# A nanobody against SsrA-binding protein

The target is SsrA-binding protein from Erwiniaceae.

Target sequence: MLQKKKYQKKSSKIIINKKAYYNYFIEKVFQSGLVLEGWEIKSIRSGKVNISESYIINDRNEMYLCNCLIEPLQMSSNRFSCDPTRKKKLLLHKNEIDFLSLKKKNTGYTMVSLSLFWKKSWCKLEFGLAKGKTAQDKRINLKKREWEQEKLKILKKTKETY

Starting nanobody, numbered sequentially rather than by an antibody scheme: QVQLVESGGGLVQPGGSLRLSCAASGFTFSKYFMTWVRQAPGKGPEWIATIVGGGYTRYDDSTKGRFTISRDNAKNTLYLQMTSLKPEDTALYYCAKDGSGDDLRDLSYIDYRGPGTQVTVSS

The predicted pose of the binder on its target:
């Protein structure tokens, strides 16, 4: 008699930027939706995402998540058109954008990525208004080099199929 | 040597409250994420909550609003305040020092855990 397999609900992943919590004092936390492509959603659900070197910019009164590295899954039918580092628009209310833009002009404030998580079917970015704890040092440069090496590996994988 | 020791478990009636403690030693407690995990008989381990060094928290939906994770970095102690307890909360609860992984729900990245404290919710 074959063993009965139970239906299993997929666990939602919570991808956290541990580096941000170690390096910054987080003054205020915000949540935002992201404009994502279908392949990005699949990759984030599988944990094929790295937000440790990502940052948020203001571009023409919109906020964008930059350097959020997403590796396409092997089963993606359109891997050669996937951009692993594509800028991702944040879905924020206008008053939130205005507030963050004003605070960013203040000395010492920055916006740092904190986590990616799921609210039902919606992928959400949690980010913080933060101040750095210490000046830059050699460890930060080492981590940036490690991130660049991972980025190049993923970009090579994305291109090799074609 | 990393050591984690949980306490505060016991038998409690439905609707009751308990406060779990986890005494930590052998590492710089304030620098690490700390996590509560539970495991009911016959089930796999279940992530409950994580707290980072700055006091920010994340909770599993099943216990959100009923459970509160906190830490006292001066005393090297992690806490879990549980309220409105239900029979399905019956489990072995243990604390864990966060590992190297980015996914909070992926318990395979936990480097160190304590032996746990039993919580039993029964009439």
């Amino acid at each position: 008699m074959l063993q009965k397999k139970k239906y299993q609900k997929k666990s939602s992943k919570i991808i956290i930027n541990k580096k941000a919590y170690y390096n910054y004092f987080i003054e205020k936390v915000f949540q935002s939706g992201l404009v994502l492509e279908g392949w990005e959603i699949k990759s984030i659900r599988s944990g094929k995402v790295n937000i440790s070197e990502s940052y948020i910019i203001n571009d023409r009164n919109e906020m964008y998540l930059c350097n959020c590295l997403i590796e396409p899954l092997q089963m993606s039918s359109n891997r050669f058109s996937c951009d692993p580092t594509r800028k991702k628009k944040l879905l924020l209310h206008k008053n939130e954008i205005d507030f963050l833009s004003l605070k960013k002009k203040n000395t010492g404030y920055t916006m740092v990525s904190l986590s990616l998580f799921w609210k039902k079917s919606w992928c959400k970015l949690e980010f913080g208004l933060a101040k750095g704890k210490t000046a830059q040092d050699k460890r930060i440069n080492l981590k940036k080099r490690e991130w660049e090496q991972e980025k190049l590996k993923i970009l090579k994988k994305t291109k090799e199929t074609y | 040597q990393v050591q984690l020791v949980e306490s505060g478990g016991g038998l409690v009636q439905p609707g009751g409250s308990l406060r779990l403690s986890c005494a930590a030693s052998g590492f710089t407690f304030s620098k690490y994420f700390m996590t509560w995990v539970r495991q009911a008989p016959g089930k796999g381990p279940e992530w409950i909550a994580t707290i980072v060094g700055g006091g920010y928290t994340r909770y599993d939906d099943s216990t959100k609003g009923r459970f509160t994770i906190s830490r006292d970095n001066a005393k090297n102690t992690l806490y879990l305040q549980m309220t409105s307890l239900k029979p399905e909360d019956t489990a072995l609860y243990y604390c864990a020092k966060d590992g190297s992984g980015d996914d909070l729900r992926d318990l395979s990245y936990i480097d160190y855990r304590g032996p746990g404290t039993q919580v039993t919710v029964s009439s």

Every structure and outcome here is a computed prediction, plausible but never measured.

## CDR2 and CDR3 contacts

Binder R58 in CDR2 hydrogen-bonds to target Y21 and S115 and forms a salt bridge with E126, while binder D102 in CDR3 pairs backbones with target I16. What does R58F+D102R do?

The variant ranks far better and becomes the parent for subsequent changes. F58 lies against target I14, I16 and Y21 in a shifted pose. R102 keeps the backbone pairing and adds contact with target N50, a hydrogen bond to the V49 backbone and a salt bridge with E150. Both hydrophobic burial and the new charge pair may help, but this variant cannot separate them.

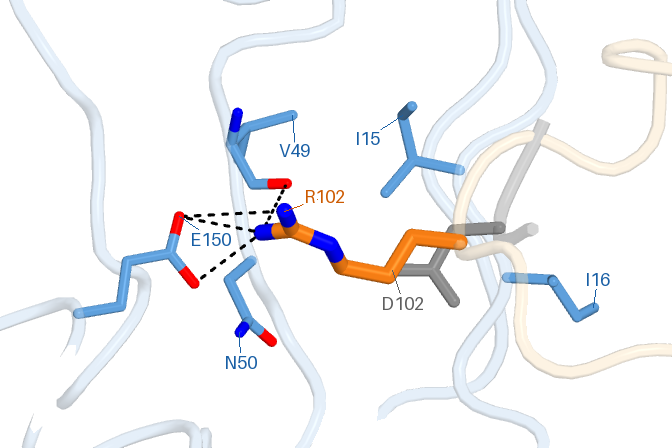
D102R, with the old side chain in gray, the new one in orange, and target I15, I16, V49, N50 and E150 in blue. Here and below, any dashes link polar atoms that lie close in one sampled model; a bond that most other predictions lack is treated as absent in the text.

## The surface around target I16 and Y21

Binder F33 in CDR1 rests on target I16, K18 and Y21. How does F33I fare?

It is predicted to be tolerated, ranking about the same, and the parent stays. I33 touches target K18 and Y22, so in this setting one nonpolar contact may make up for another.

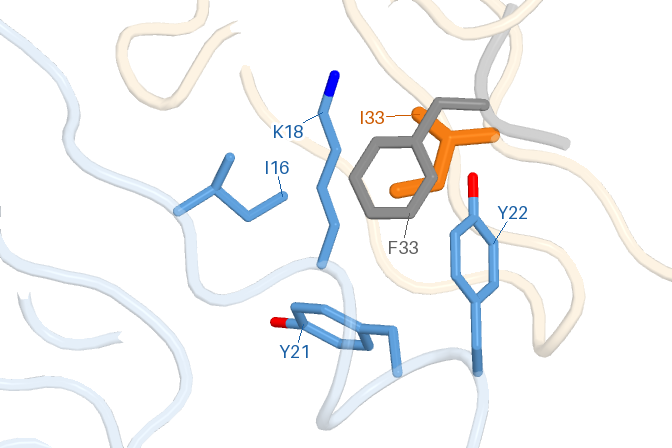
F33I beside target I16, K18, Y21 and Y22.

What happens when F58K replaces the binder ring that covers target I14, I16 and Y21?

The predicted effect is strongly negative, and the nanobody can no longer be placed reliably. Lysine probably offers neither phenylalanine's broad hydrophobic face nor the original arginine's spread of hydrogen bonds.

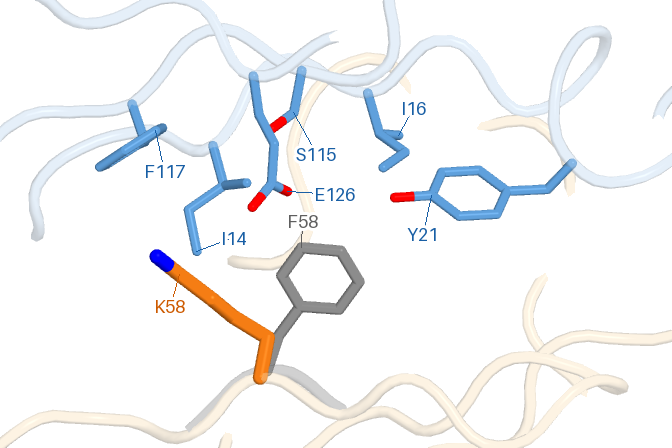
F58K laid onto the parent's pose, near target I14, I16, Y21 and E126.

Back at binder F33, which contacts target I16, K18 and Y21, how does F33V compare with the parent?

It ranks worse. The pose moves and V33 reaches only target K18. Valine, a carbon smaller than isoleucine, is likely too small to fill this space.

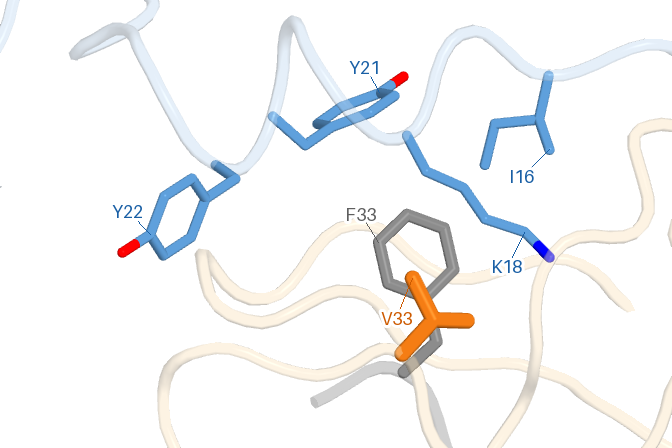
F33V with target I16, K18, Y21 and Y22.

## Along target S11 to Y22

The backbone of binder G101 hydrogen-bonds to target K18, and binder R105 touches target S11 and bonds to the S12 backbone. What follows from G101E+R105H?

This variant underperforms badly in silico and yields no trustworthy pose. Glutamate might restrict the loop where glycine bends freely, or histidine might fall short of target S12, but neither change is isolated.

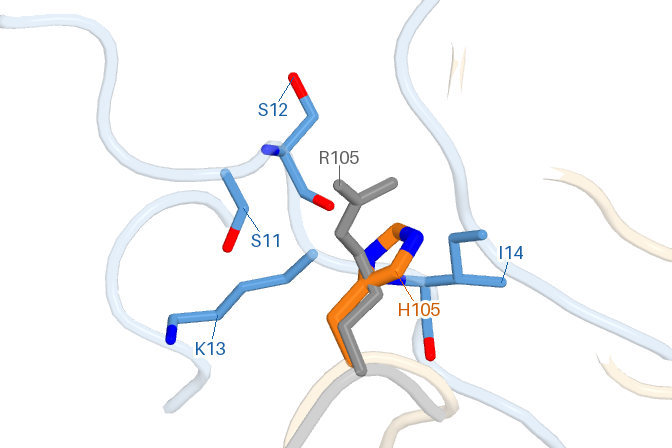
R105H laid onto the parent's pose, alongside target S11, S12, K13 and I14.

Binder V52 in CDR2 leans on target Y21. What is the effect of V52F?

The change is predicted to be advantageous and is carried forward. F52 contacts both Y21 and Y22 of the target, although binder Y56 loses touch with target V29. The larger ring probably helps by spanning the neighboring tyrosines.

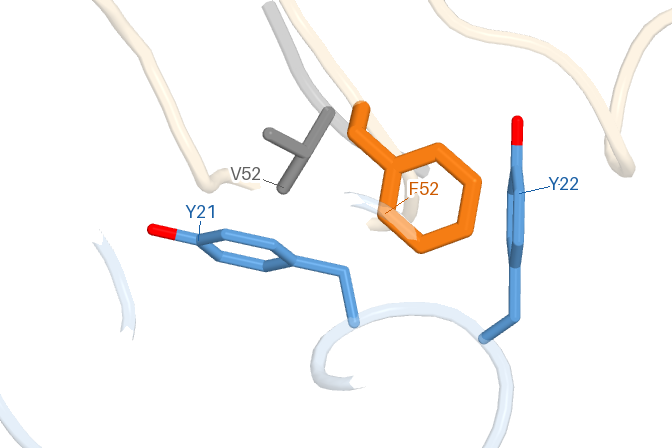
V52F next to target Y21 and Y22.

Binder R105 now lies against target S12 and hydrogen-bonds to its backbone. Where does R105G rank?

It ranks worse than the parent. G105 bonds to target S12 through its own backbone, but binder D103 trades its salt bridge with target K13 for bonds to S12, and binder R102 releases target V49. The arginine may help hold the rest of CDR3 in position.

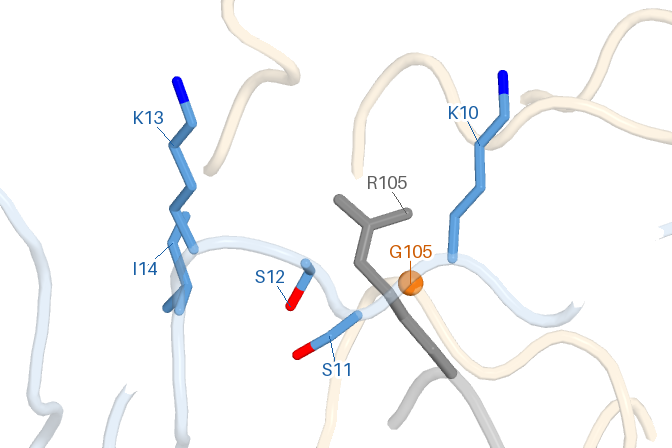
R105G along target K10 through I14.

Binder Y56 in CDR2 contacts target Y21 and I26. Binder L104 in CDR3 pairs backbones with target I14 and nestles against I14 and I16. How does Y56F+L104T perform?

The predicted effect is negative. In a shifted pose, F56 keeps the same partners, whereas T104 leaves both isoleucines and the backbone pairing to touch target K18. Binder G101 and R102 also lose contacts. A small, polar threonine on a hydrophobic patch is the likelier cause, though Y56F may contribute.

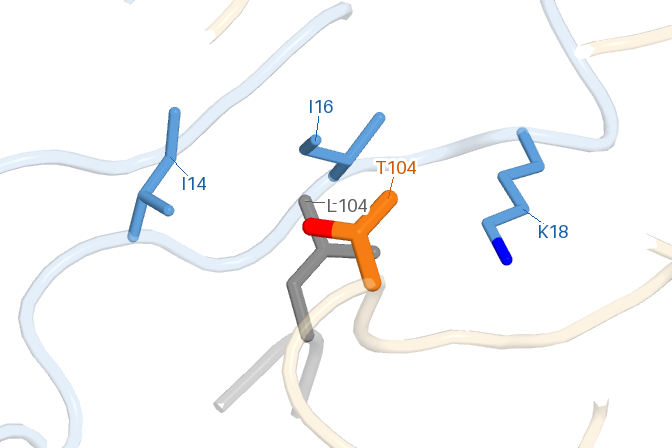
L104T near target I14, I16 and K18.

## The edge of CDR2

Binder G54 makes no consistent contact with the target. What does G54R do?

It outperforms the parent in silico and takes its place. R54 has no consistent target partner either, though the backbone of binder K31 in CDR1 gains a hydrogen bond to target R139. The effect may be indirect, since contacts at position 54 do not explain it.

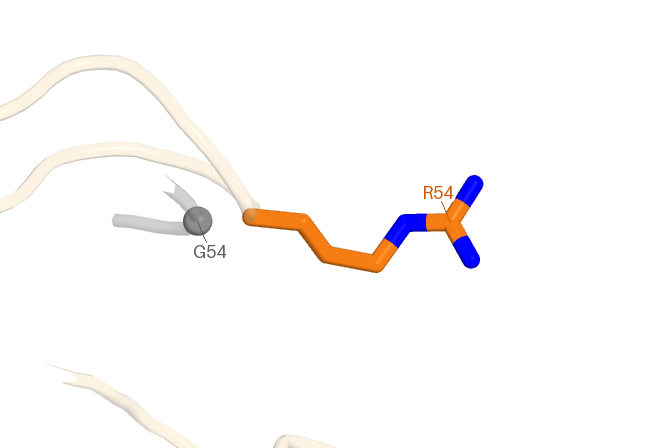
G54R, with no target residue near enough to draw.

## CDR1 and the middle of CDR3

In this parent, binder F33 touches target I16, K18, Y21 and Y22, while binder L104 contacts target I14 and I16 and pairs with the I14 backbone. What comes of F33I+L104I?

The pair is predicted to be severely damaging, and no dependable pose emerges. Both positions remain hydrophobic, which suggests that shape matters, but the loss cannot be assigned to either from this variant.

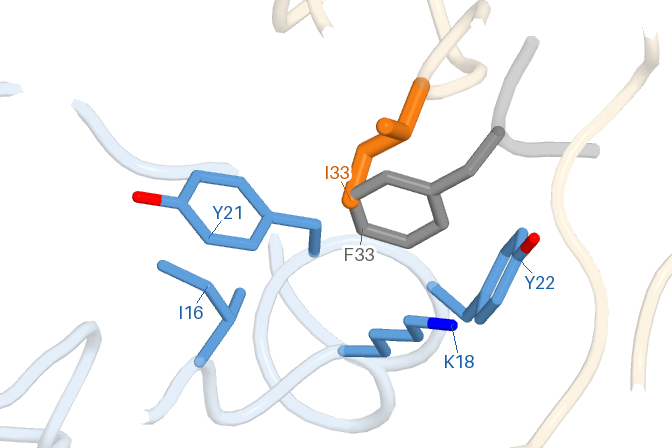
F33I among target I16, K18, Y21 and Y22.

Binder R102 engages target I16, V49, N50 and E150. How does R102D, a return to the starting residue, compare?

It ranks worse. D102 keeps the backbone pairing with target I16 and finds a salt bridge with K143, but gives up V49, N50 and E150. Binder D103 also loses its bond to the target I14 backbone. This isolates a benefit of arginine, probably from its reach as well as its charge, since either residue can form a salt bridge.

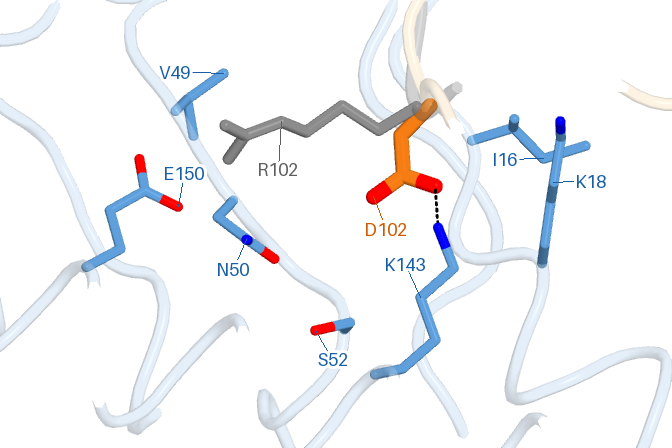
R102D with target I16, V49, N50, K143 and E150.

With binder F33 against target I16, K18, Y21 and Y22, and binder R102 reaching target I16, V49, N50 and E150, what does F33I+R102K do?

It underperforms by a wide margin in silico. The pose shifts, I33 retains only target K18, and K102 holds the backbones of target I16 and V49 but misses N50 and E150. Binder K31 and Y32 also leave target R139. Either change could account for the drop.

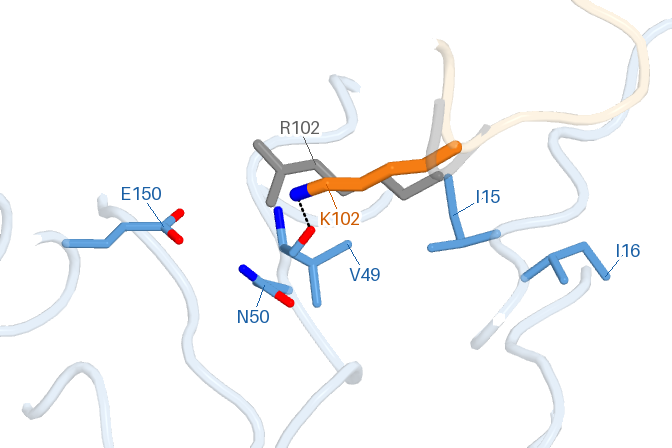
R102K near target I15, I16, V49, N50 and E150.

Binder D103 sits against target K13 and I15, forms a salt bridge with K13 and hydrogen-bonds to the I14 backbone. How does D103N fare?

The variant ranks far worse. N103 preserves those contacts except for the salt bridge, while binder K31 and Y32 lose target R139 and binder F58 loses target Y21. Because asparagine is close to aspartate in size and shape, the missing negative charge is the likely cause.

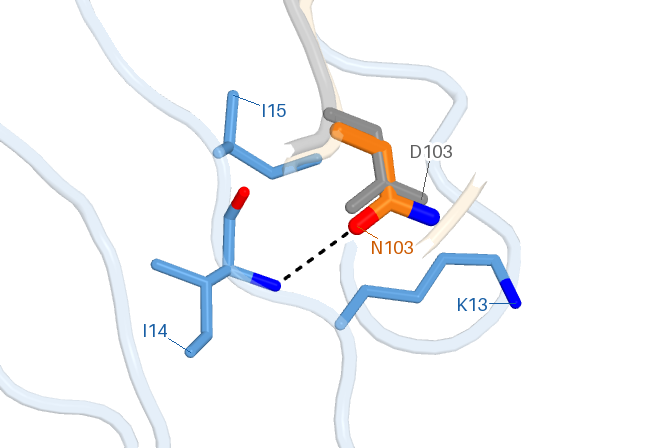
D103N beside target K13, I14 and I15.

What does F33I do alone in the current parent, where the binder's ring touches target I16, K18, Y21 and Y22?

Here the predicted effect is strongly negative. I33 contacts only target K18, binder F52 moves from target Y22 to I16, and binder K31 loses target R139. This change therefore suffices for a large drop, leaving the separate effects of L104I and R102K unknown. It is tolerated before V52F and G54R enter, so its cost depends on context, perhaps because F33 supports F52 against the target's tyrosines.

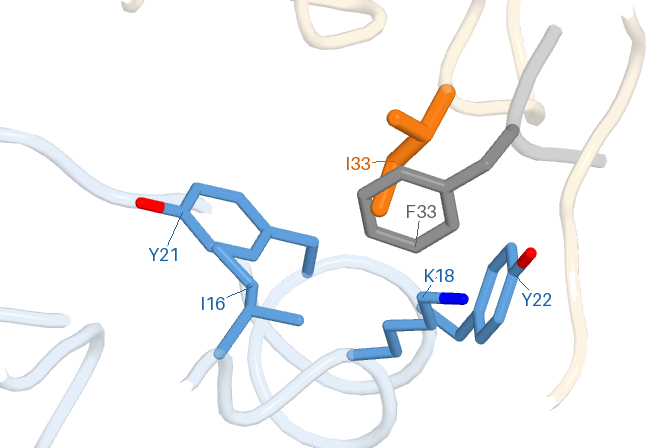
F33I facing target I16, K18, Y21 and Y22.

## The loops facing target K18, R139 and S12

Binder G99 in CDR3 hydrogen-bonds through its backbone to target K18. What is the result of G99F?

It is predicted to be highly damaging. F99 touches target D137, R139 and I140, and its backbone bonds to Y22 instead of K18. The pose shifts, separating binder K31 and Y32 from target R139 and binder Y56 from target I26. The bulky ring seems to win its contacts by displacing established ones.

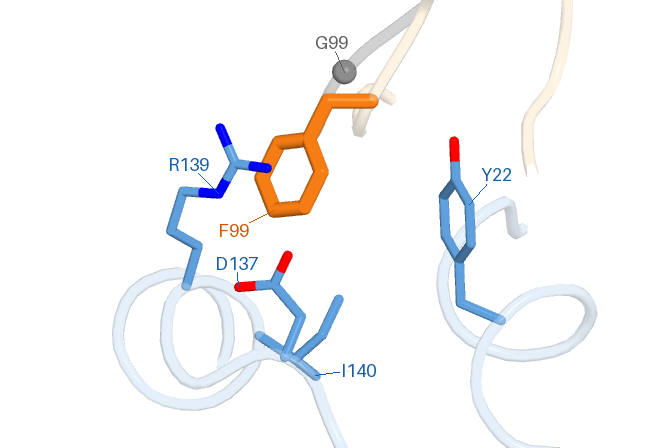
G99F with the parent laid onto the new pose, near target Y22, D137, R139 and I140.

The backbone of binder K31 bonds to target R139, and binder R102 contacts target I16, V49, N50 and E150. Where does K31R+R102G rank?

It ranks far worse. R31 only grazes target Y22, G102 keeps just the backbone pairing with target I16, and binder Y32, S100 and D103 lose contacts too. Removing R102 probably contributes, as R102D suggests, but the share due to K31R is unknown.

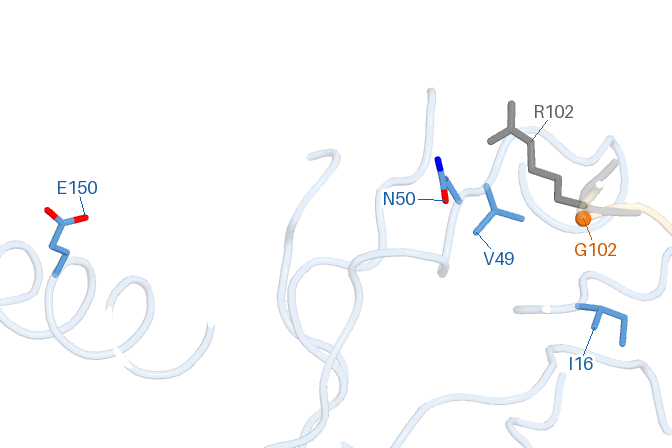
R102G with target I16, V49, N50 and E150.

Binder R105 donates a hydrogen bond to the backbone of target S12. What does R105Q do?

The variant underperforms sharply in silico. Q105 touches target K13 instead, and the bonds from binder D103 to target I14 and from binder K31 to target R139 disappear. A link to target S12 may anchor this end of CDR3, which would fit the milder loss with glycine, where such a link survives.

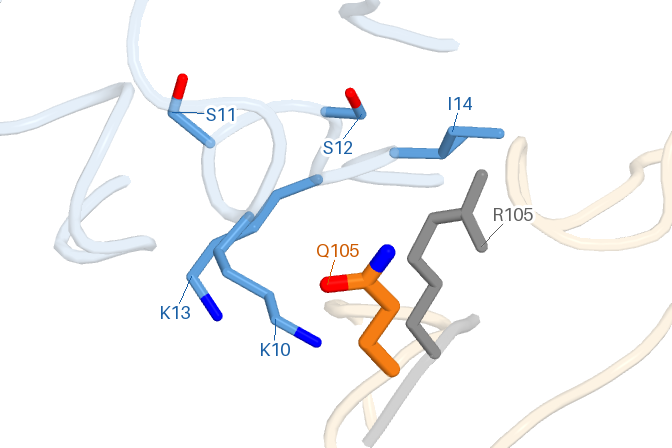
R105Q alongside target K10 through I14.

## The whole interface

The best design carries V52F+G54R+R58F+D102R. It ranks far better than the starting nanobody, and its interface is predicted with confidence.

Its sequence: QVQLVESGGGLVQPGGSLRLSCAASGFTFSKYFMTWVRQAPGKGPEWIATIFGRGYTFYDDSTKGRFTISRDNAKNTLYLQMTSLKPEDTALYYCAKDGSGRDLRDLSYIDYRGPGTQVTVSS

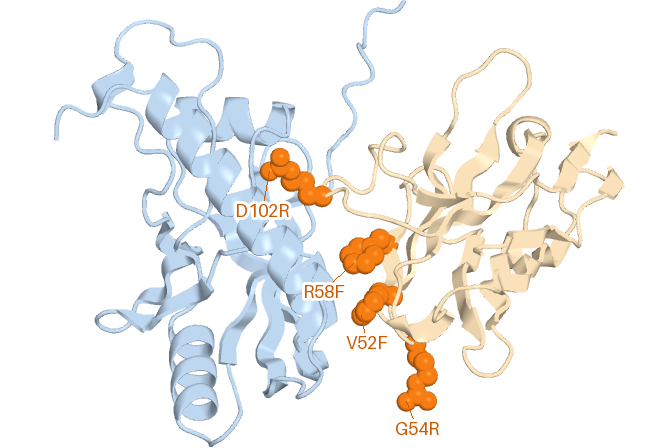
The final complex, with the target in pale blue, the binder in pale orange and the side chains that differ from the start as orange spheres.

The predictions favor an aromatic surface over target I16, Y21 and Y22, supplied by binder F33, F52 and F58. Beside it, binder Y56 extends to target I26, and binder W47 and L104 cover target I14. Arginine is also preferred to glycine at binder position 54, for no evident direct reason.

In CDR3, they favor backbone pairing from binder positions 102 and 104 to target I16 and I14, supported by well-placed charges. Arginine at 102 reaches target E150, aspartate at 103 meets target K13, and arginine at 105 bonds to target S12. Target K18 is held by binder D98 and the backbones of binder G99 and G101.

On the binder, the predictions disfavor bulk at 99, lysine at 58, loss of the charge at 103, shorter replacements for arginine at 102 or 105, and a smaller side chain at 33, especially once F52 and R54 are present. G101E, L104T and L104I also warrant caution, although each appears only alongside another change.